Scientist: How does a binder grip a mostly helical site where exposed tryptophan, methionine and valine lie beside charged side chains? It must cover greasy surface without stranding a charge away from water. The target is an archaeal transcriptional regulator, possibly just one domain of it.

Target: MPWDEISYTVASKTRKSVVLKLTVPRTPTFLANNLKINLANISRALTELEEKGIVECLTPDQRVGKIYSLTKKGNEVISTIKTMEET

Starting nanobody: QVQLVESVGGLVQPGDSLRLSCAASGPDFRLPLVAWFRQVPGKEREFVSHIYLSGRTKYADSVEGRFTISRDSAKRTVYLQMNTLAPEDTAAYYCAAIYRYPDDDDDGDYLVSWGQGTLVTVSS

Computed backbone of the complex, before any changes:
């Protein structure tokens, strides 16, 4: 159970929103537009989540238009978040 | 801040049972996830069990069928019933919670609390 990663993700509204949108691979620009969060904050959240192994960049060689997705650990994180929020 | 207090653990014999409690105190709060962890000195903390507000539970394979997590209907106390204890269960047991206050933005930040831990010793 990735308790530390779950805790880290839900402690930030931006991190939580980002991971919930990455069930499908997305670019930072898509996330910024869809979530109505400025691109700098999206990019920071993605960097933080990547450092924790929650997300990964599928296109590490691209300078622009990077595509991010959930890792296996990231899928466990969102599964727990969704269950916590069931009433 | 929510404060978590574990019950006193103990020294027991192999095959004995022991029930731990984790009492949460503080202002009115929602407690969507409570977990038990354990740690042997010099080793990483190990997941034992968790319970959601819905009552759904999960267990580590190592405690399969021997441990039961439950929560009080008042939603302030979570229990860990430990049956058929063995020397391998000797550890410091910690409760942890992810929580939020009901008057905050429901999409707002969650908070995390840990208990101080309680020692369970199963002698040989």
């Amino acid at each position: 159970m990735p308790w530390d990663e779950i805790s880290y993700t839900v402690a930030s509204k931006t991190r939580k929103s980002v991971v919930l949108k990455l069930t499908v691979p997305r670019t930072p620009t898509f996330l910024a537009n869809n979530l109505k969060i400025n691109l700098a904050n999206i990019s920071r959240a993605l960097t933080e989540l990547e450092e924790k192994g929650i997300v990964e960049c599928l296109t590490p060689d691209q300078r622009v238009g990077k595509i991010y997705s959930l890792t296996k650990k990231g899928n466990e994180v969102i599964s727990t978040i969704k269950t916590m929020e069931e009433t | 801040q929510v404060q978590l207090v574990e019950s006193v653990g103990g020294l027991v014999q192999p095959g004995d049972s022991l029930r731990l409690s984790c009492a949460a105190s503080g202002p009115d709060f929602r407690l969507p996830l409570v977990a038990w962890f354990r740690q042997v000195p010099g080793k990483e903390r190990e997941f034992v069990s968790h319970i959601y507000l819905s009552g759904r539970t999960k267990y580590a394979d190592s405690v399969e069928g021997r441990f039961t997590i439950s929560r009080d209907s008042a939603k302030r106390t979570v229990y860990l019933q430990m049956n058929t204890l063995a020397p391998e269960d000797t550890a410091a047991y910690y409760c942890a919670a992810i929580y939020r206050y009901p008057d905050d933005d429901d999409d707002g930040d969650y908070l995390v609390s840990w208990g101080q831990g309680t020692l369970v010793t199963v002698s040989s």

Colleague: The structures and binding effects here are plausible, but all are computed rather than measured. Numbering is sequential along each chain, not by an antibody scheme. Replacements are always in the nanobody, and each mutant is compared with the reference, the best design so far.

Scientist: What happens with arginine in place of both Tyr52 and Asp109, and isoleucine in place of Tyr110?

Colleague: Predicted affinity is far lower, with no reliable pose. Tyr52 in CDR2 normally rests on the target's Thr80, Thr83 and Met84. In CDR3, Asp109 hydrogen-bonds to the backbone of the target's Lys13, while Tyr110 covers its Val10 and Met84 and hydrogen-bonds to its Glu85. Disturbing all three leaves the cause unclear.

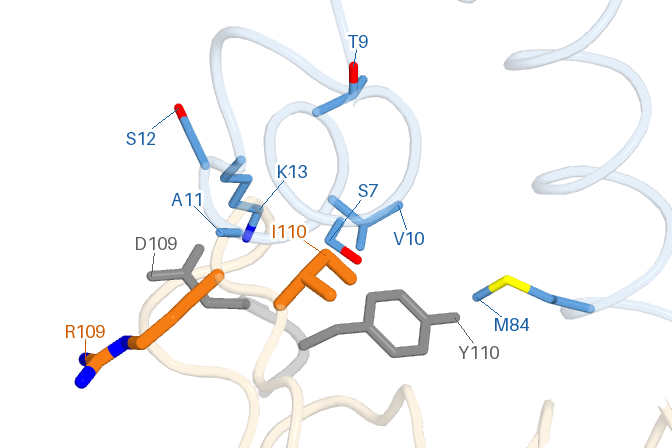
Isoleucine 110 and arginine 109 laid onto the reference pose near the target's Val10, Lys13 and Met84, with old side chains gray, new ones orange and target residues blue. Dashes in these pictures mark polar contacts in a single prediction; only those that persist from model to model count as bonds in the text.

Scientist: And lysine in place of Ile98, with tyrosine in place of Asp107?

Colleague: This is expected to reduce affinity sharply, and no convincing complex forms. Both sit in CDR3, where Asp107 only grazes the target's Lys13 but Ile98 lies against its Trp3 and Met84. Burying a charge there seems the likelier problem.

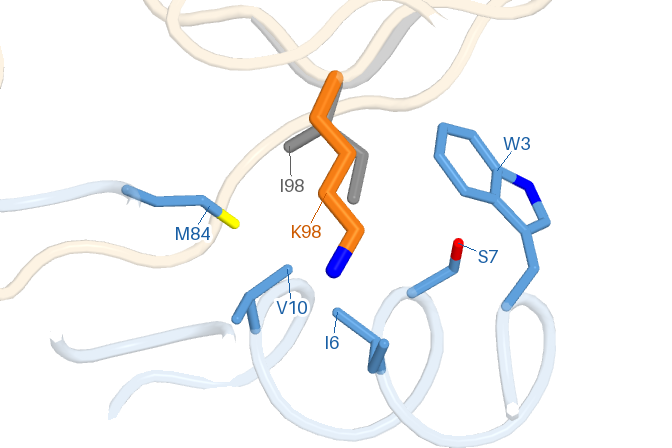
Lysine 98 laid onto the reference pose near the target's Trp3 and Met84.

Scientist: Phenylalanine in place of Tyr52, aspartate in place of Gly108, and glutamate in place of Tyr110?

Colleague: The mutant underperforms badly in silico, without a settled pose. Glu110 would trade a ring for an acid beside the target's Glu85, and Asp108 could restrict the loop near its Lys13. Phe52 merely loses a hydroxyl, though the effects cannot be separated.

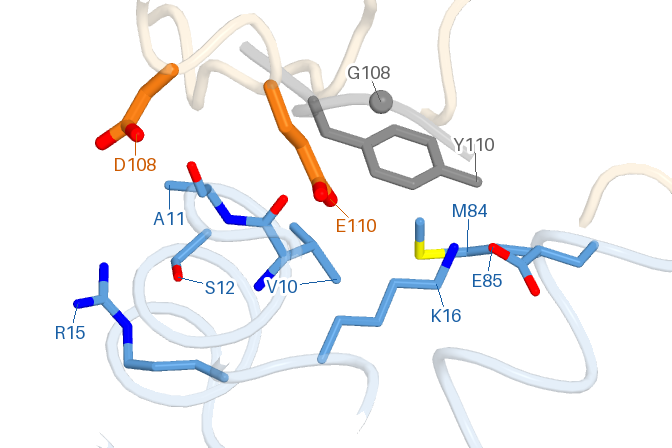
Glutamate 110 and aspartate 108 laid onto the reference pose near the target's Val10, Lys16 and Glu85.

Scientist: What about alanine in place of Tyr52, glutamate in place of Asp107, and serine in place of Tyr110?

Colleague: Predicted binding is weaker. Ala52 retains only the target's Thr83, and Ser110 keeps its packing and backbone hydrogen bond with Val10 but loses Met84 and Glu85. Glu107 and the binder's Arg100 gain salt bridges to the target's Lys16 and Glu85 respectively, although Glu107 also nears that acid. These apparently cannot repay the loss of two rings.

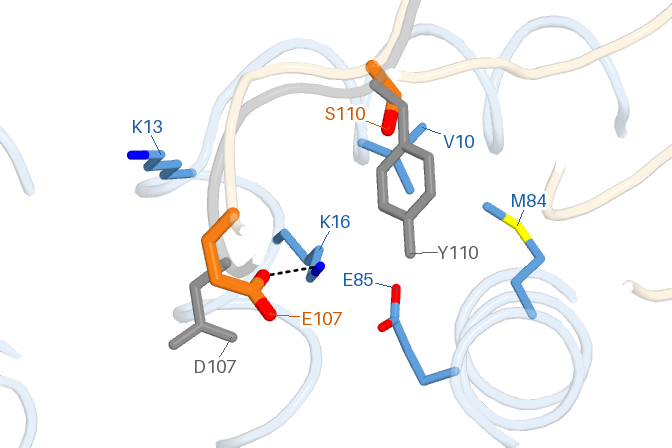
Serine 110 and glutamate 107 near the target's Val10, Lys16 and Glu85.

Scientist: Arginine in place of Tyr52, with proline in place of Asp105?

Colleague: Predicted affinity is much lower, and the pose is uncertain. Asp105 has no lasting target contact, though proline could reshape CDR3. Arginine may be a poor partner for the target's uncharged threonines and methionine.

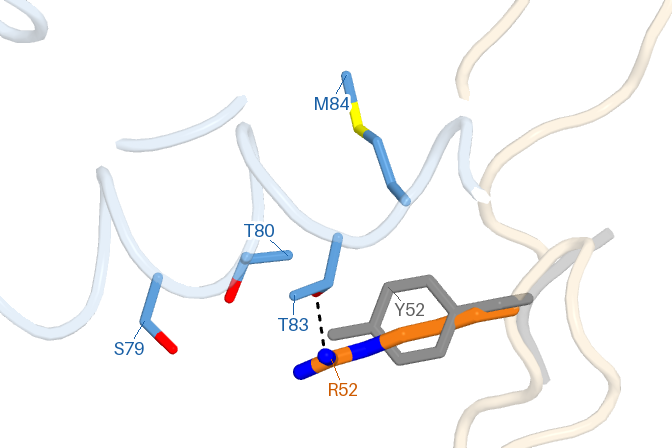
Arginine 52 near the target's Thr80, Thr83 and Met84.

Scientist: Asparagine in place of Tyr52, and phenylalanine in place of Tyr110?

Colleague: Predicted binding is far weaker, with no dependable pose. Asparagine offers less surface to the target's Met84, and Phe110 lacks the hydroxyl to bond with its Glu85. Either could matter.

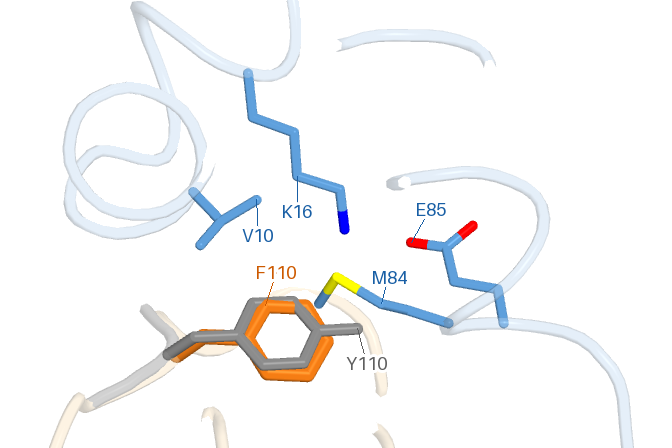
Phenylalanine 110 near the target's Val10, Met84 and Glu85.

Scientist: Leucine in place of Pro32, aspartate in place of Tyr52, and glutamate in place of Ala96?

Colleague: Together they are expected to reduce affinity greatly, leaving no trustworthy pose. Pro32 in CDR1 touches the target's Met84, and Ala96 in CDR3 touches its Trp3. Two acids facing nonpolar surface look more suspect than the leucine.

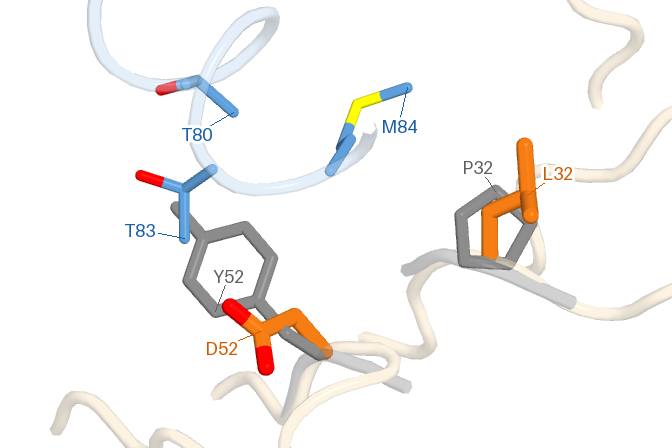
Aspartate 52 and leucine 32 laid onto the reference pose near the target's Thr80, Thr83 and Met84.

Scientist: Leucine in place of Ala35, with phenylalanine in place of Val112?

Colleague: That pair underperforms heavily in silico and finds no clear pose. Ala35 in CDR1 lies against the target's Trp3, and Val112 in CDR3 against its Ser7. The added bulk may crowd the tryptophan.

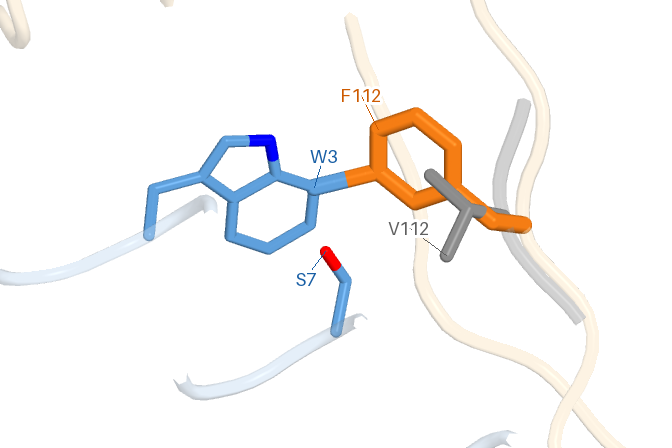
Phenylalanine 112 near the target's Trp3 and Ser7.

Scientist: Tyrosine in place of Pro32?

Colleague: Predicted affinity is higher, and this mutant becomes the reference. Both side chains contact the target's Met84, so no new partner explains the gain. An aromatic face may suit methionine's polarizable sulfur, or removing proline may relax CDR1.

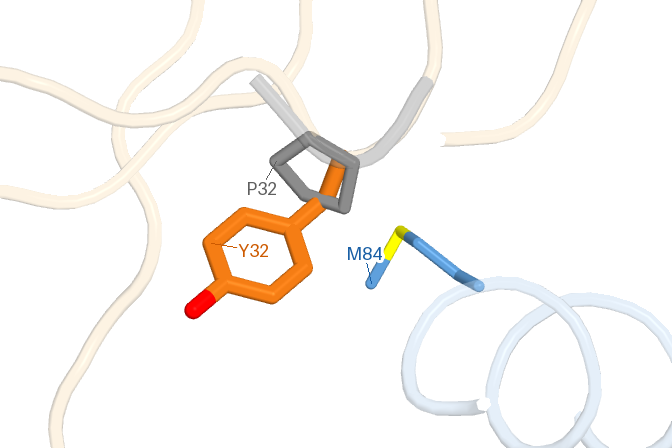
Tyrosine 32 beside the target's Met84.

Scientist: Glutamate in place of Asp106, aspartate in place of Gly108, and glutamine in place of Tyr110?

Colleague: Predicted binding is much weaker, with no credible pose. Asp106 and Gly108 only brush the target's Lys16 and Lys13. Glutamine can hydrogen-bond, but probably cannot cover its Val10 and Met84 as tyrosine does.

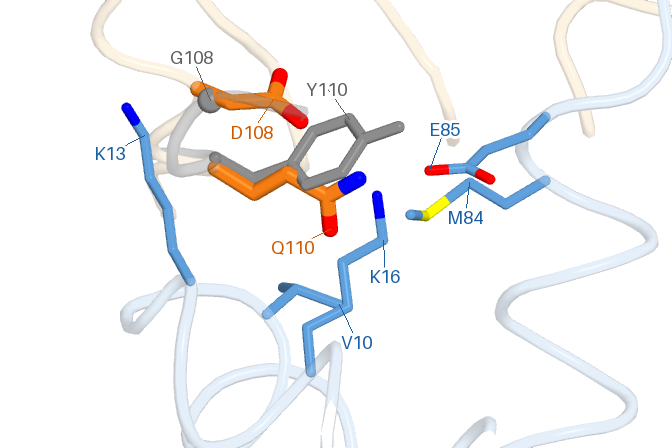
Glutamine 110 and aspartate 108 laid onto the reference pose near the target's Val10, Lys13 and Met84.

Scientist: Threonine in place of Tyr52, and alanine in place of Tyr110?

Colleague: Predicted affinity is far lower. Thr52 loses the target's Thr80, Ala110 holds only its Val10, and the binder's Tyr32 comes away from Met84. The binder's Arg56 gains packing on the target's Glu86, and Arg100 a salt bridge to Glu85, but uncovering the methionine probably costs more.

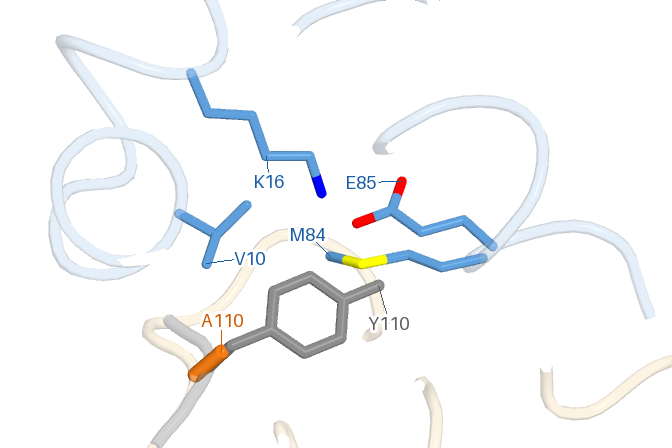
Alanine 110 near the target's Val10, Met84 and Glu85.

Scientist: Isoleucine in place of Leu33, with valine in place of Tyr110?

Colleague: The mutant underperforms by a wide margin in silico, and its pose is unresolved. Leu33 in CDR1 spans the target's Trp3 and Met84. Both replacements are nonpolar, but isoleucine branches differently, and valine has neither tyrosine's reach nor its hydroxyl.

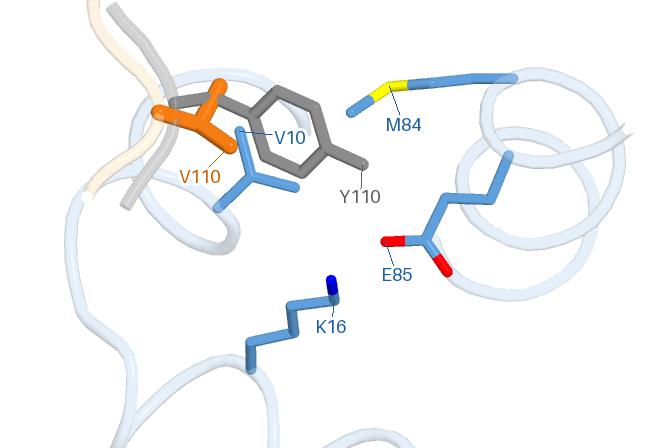
Valine 110 near the target's Val10, Met84 and Glu85.

Scientist: Phenylalanine in place of both Tyr52 and Ile98?

Colleague: This is expected to reduce affinity substantially. Phe52 keeps tyrosine's partners, while Phe98 adds the target's Ile6, Ser7 and Val10 to Trp3 and Met84. The contacts don't explain the loss, though a rigid ring at 98 might strain the fit.

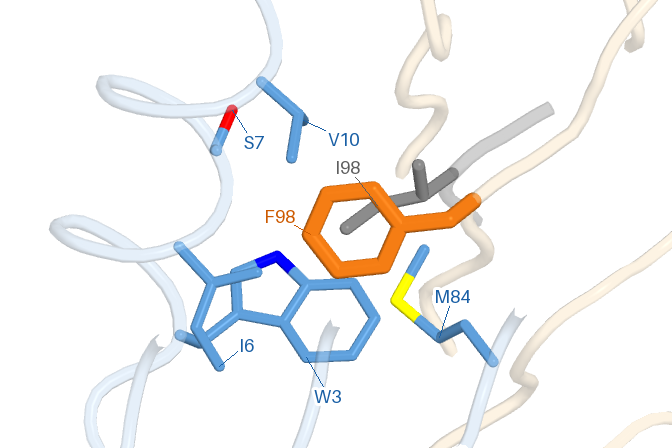
Phenylalanine 98 among the target's Trp3, Ile6, Ser7, Val10 and Met84.

Scientist: Alanine in place of Leu33?

Colleague: Predicted binding is far weaker, and no reliable pose remains. This lone replacement shows that leucine matters, presumably because a methyl cannot fill the space between the target's Trp3 and Met84.

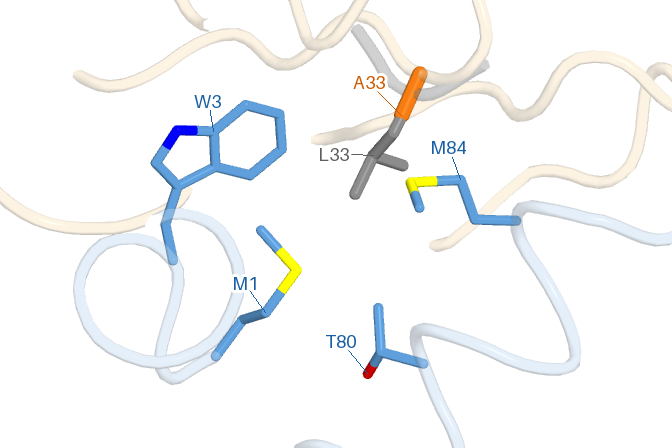
Alanine 33 near the target's Trp3 and Met84.

Scientist: Asparagine in place of Ser54, leucine in place of Ile98, and isoleucine in place of Asp109?

Colleague: The mutant outperforms the reference in silico and takes over that role. In CDR2, Asn54 hydrogen-bonds to the target's Glu86, which serine scarcely reached. Leu98 adds the target's Ser7 while keeping Trp3 and Met84. Ile109 gives up aspartate's hydrogen bond but lies along the target's Ala11, Ser12 and Lys13, and the binder's Gly108 backbone now bonds to Lys16. No single replacement can claim the gain.

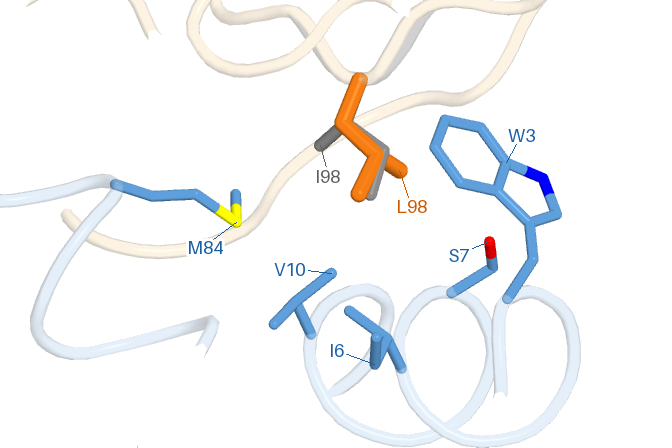
Leucine 98 near the target's Trp3, Ser7 and Met84.

Scientist: Phenylalanine in place of Tyr52, with glutamine in place of Val112?

Colleague: These are expected to enhance affinity, giving a new reference. Phe52 preserves the contacts with the target's Thr80, Thr83 and Met84, suggesting that the ring suffices and that its earlier companions caused those losses. Val112, by now resting on the target's Trp3, gives way to a hydrogen bond with it. The binder's Arg100 also no longer sits near the target's like-charged Lys16.

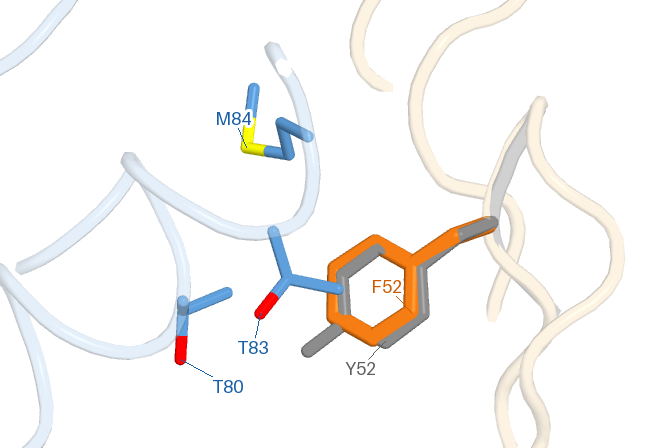
Phenylalanine 52 beside the target's Thr80, Thr83 and Met84.

Scientist: Glutamate in place of Ala96?

Colleague: Predicted affinity is much lower. Glu96 keeps contact with the target's Trp3 and adds a hydrogen bond to it, and Gln112 gains one to the target's Ser7, but the framework's Trp114 loses its contact with Trp3. The new bonds probably cannot pay for burying an acid and disrupting that packing.

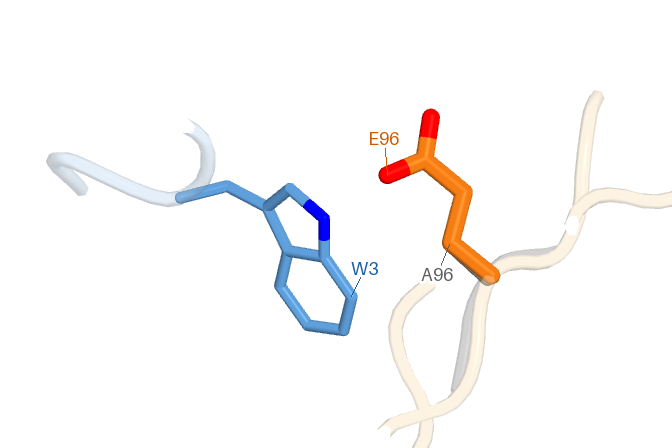
Glutamate 96 beside the target's Trp3.

Scientist: Which design is best overall?

Colleague: The one carrying Tyr32, Phe52, Asn54, Leu98, Ile109 and Gln112. It has a confidently modelled interface and far outperforms the starting nanobody in silico.

Its sequence: QVQLVESVGGLVQPGDSLRLSCAASGPDFRLYLVAWFRQVPGKEREFVSHIFLNGRTKYADSVEGRFTISRDSAKRTVYLQMNTLAPEDTAAYYCAALYRYPDDDDDGIYLQSWGQGTLVTVSS

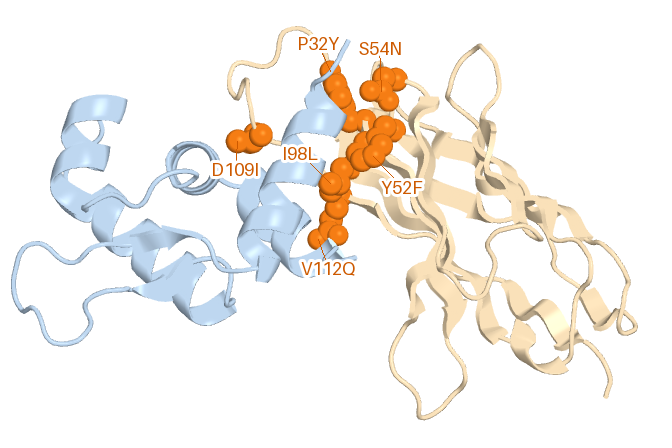
The final complex, with the target pale blue, the binder pale orange and side chains that differ from the start as orange spheres.

Scientist: So what does this target want from a binder?

Colleague: The predictions favor close nonpolar packing around its Trp3 and Met84. On the binder, that means leucine at 33 and 98, aromatic rings at 32 and 52, and small alanines at 35 and 96, with the framework's Phe37 and Trp114 also lining the tryptophan. They favor keeping Tyr110, which combines packing with hydrogen bonds to the target's Val10 and Glu85, although it is never replaced alone, and Ile109 fits alongside.

Polar groups appear best around that core: Asn54 and Arg56 toward the target's Glu86, Arg45 toward its Asp4, and Gln112 bonding to its Trp3. The predictions argue against charges at 52, 96 or 98, shrinking 33, 52 or 110, and forcing more bulk around the tryptophan, even when that adds contacts.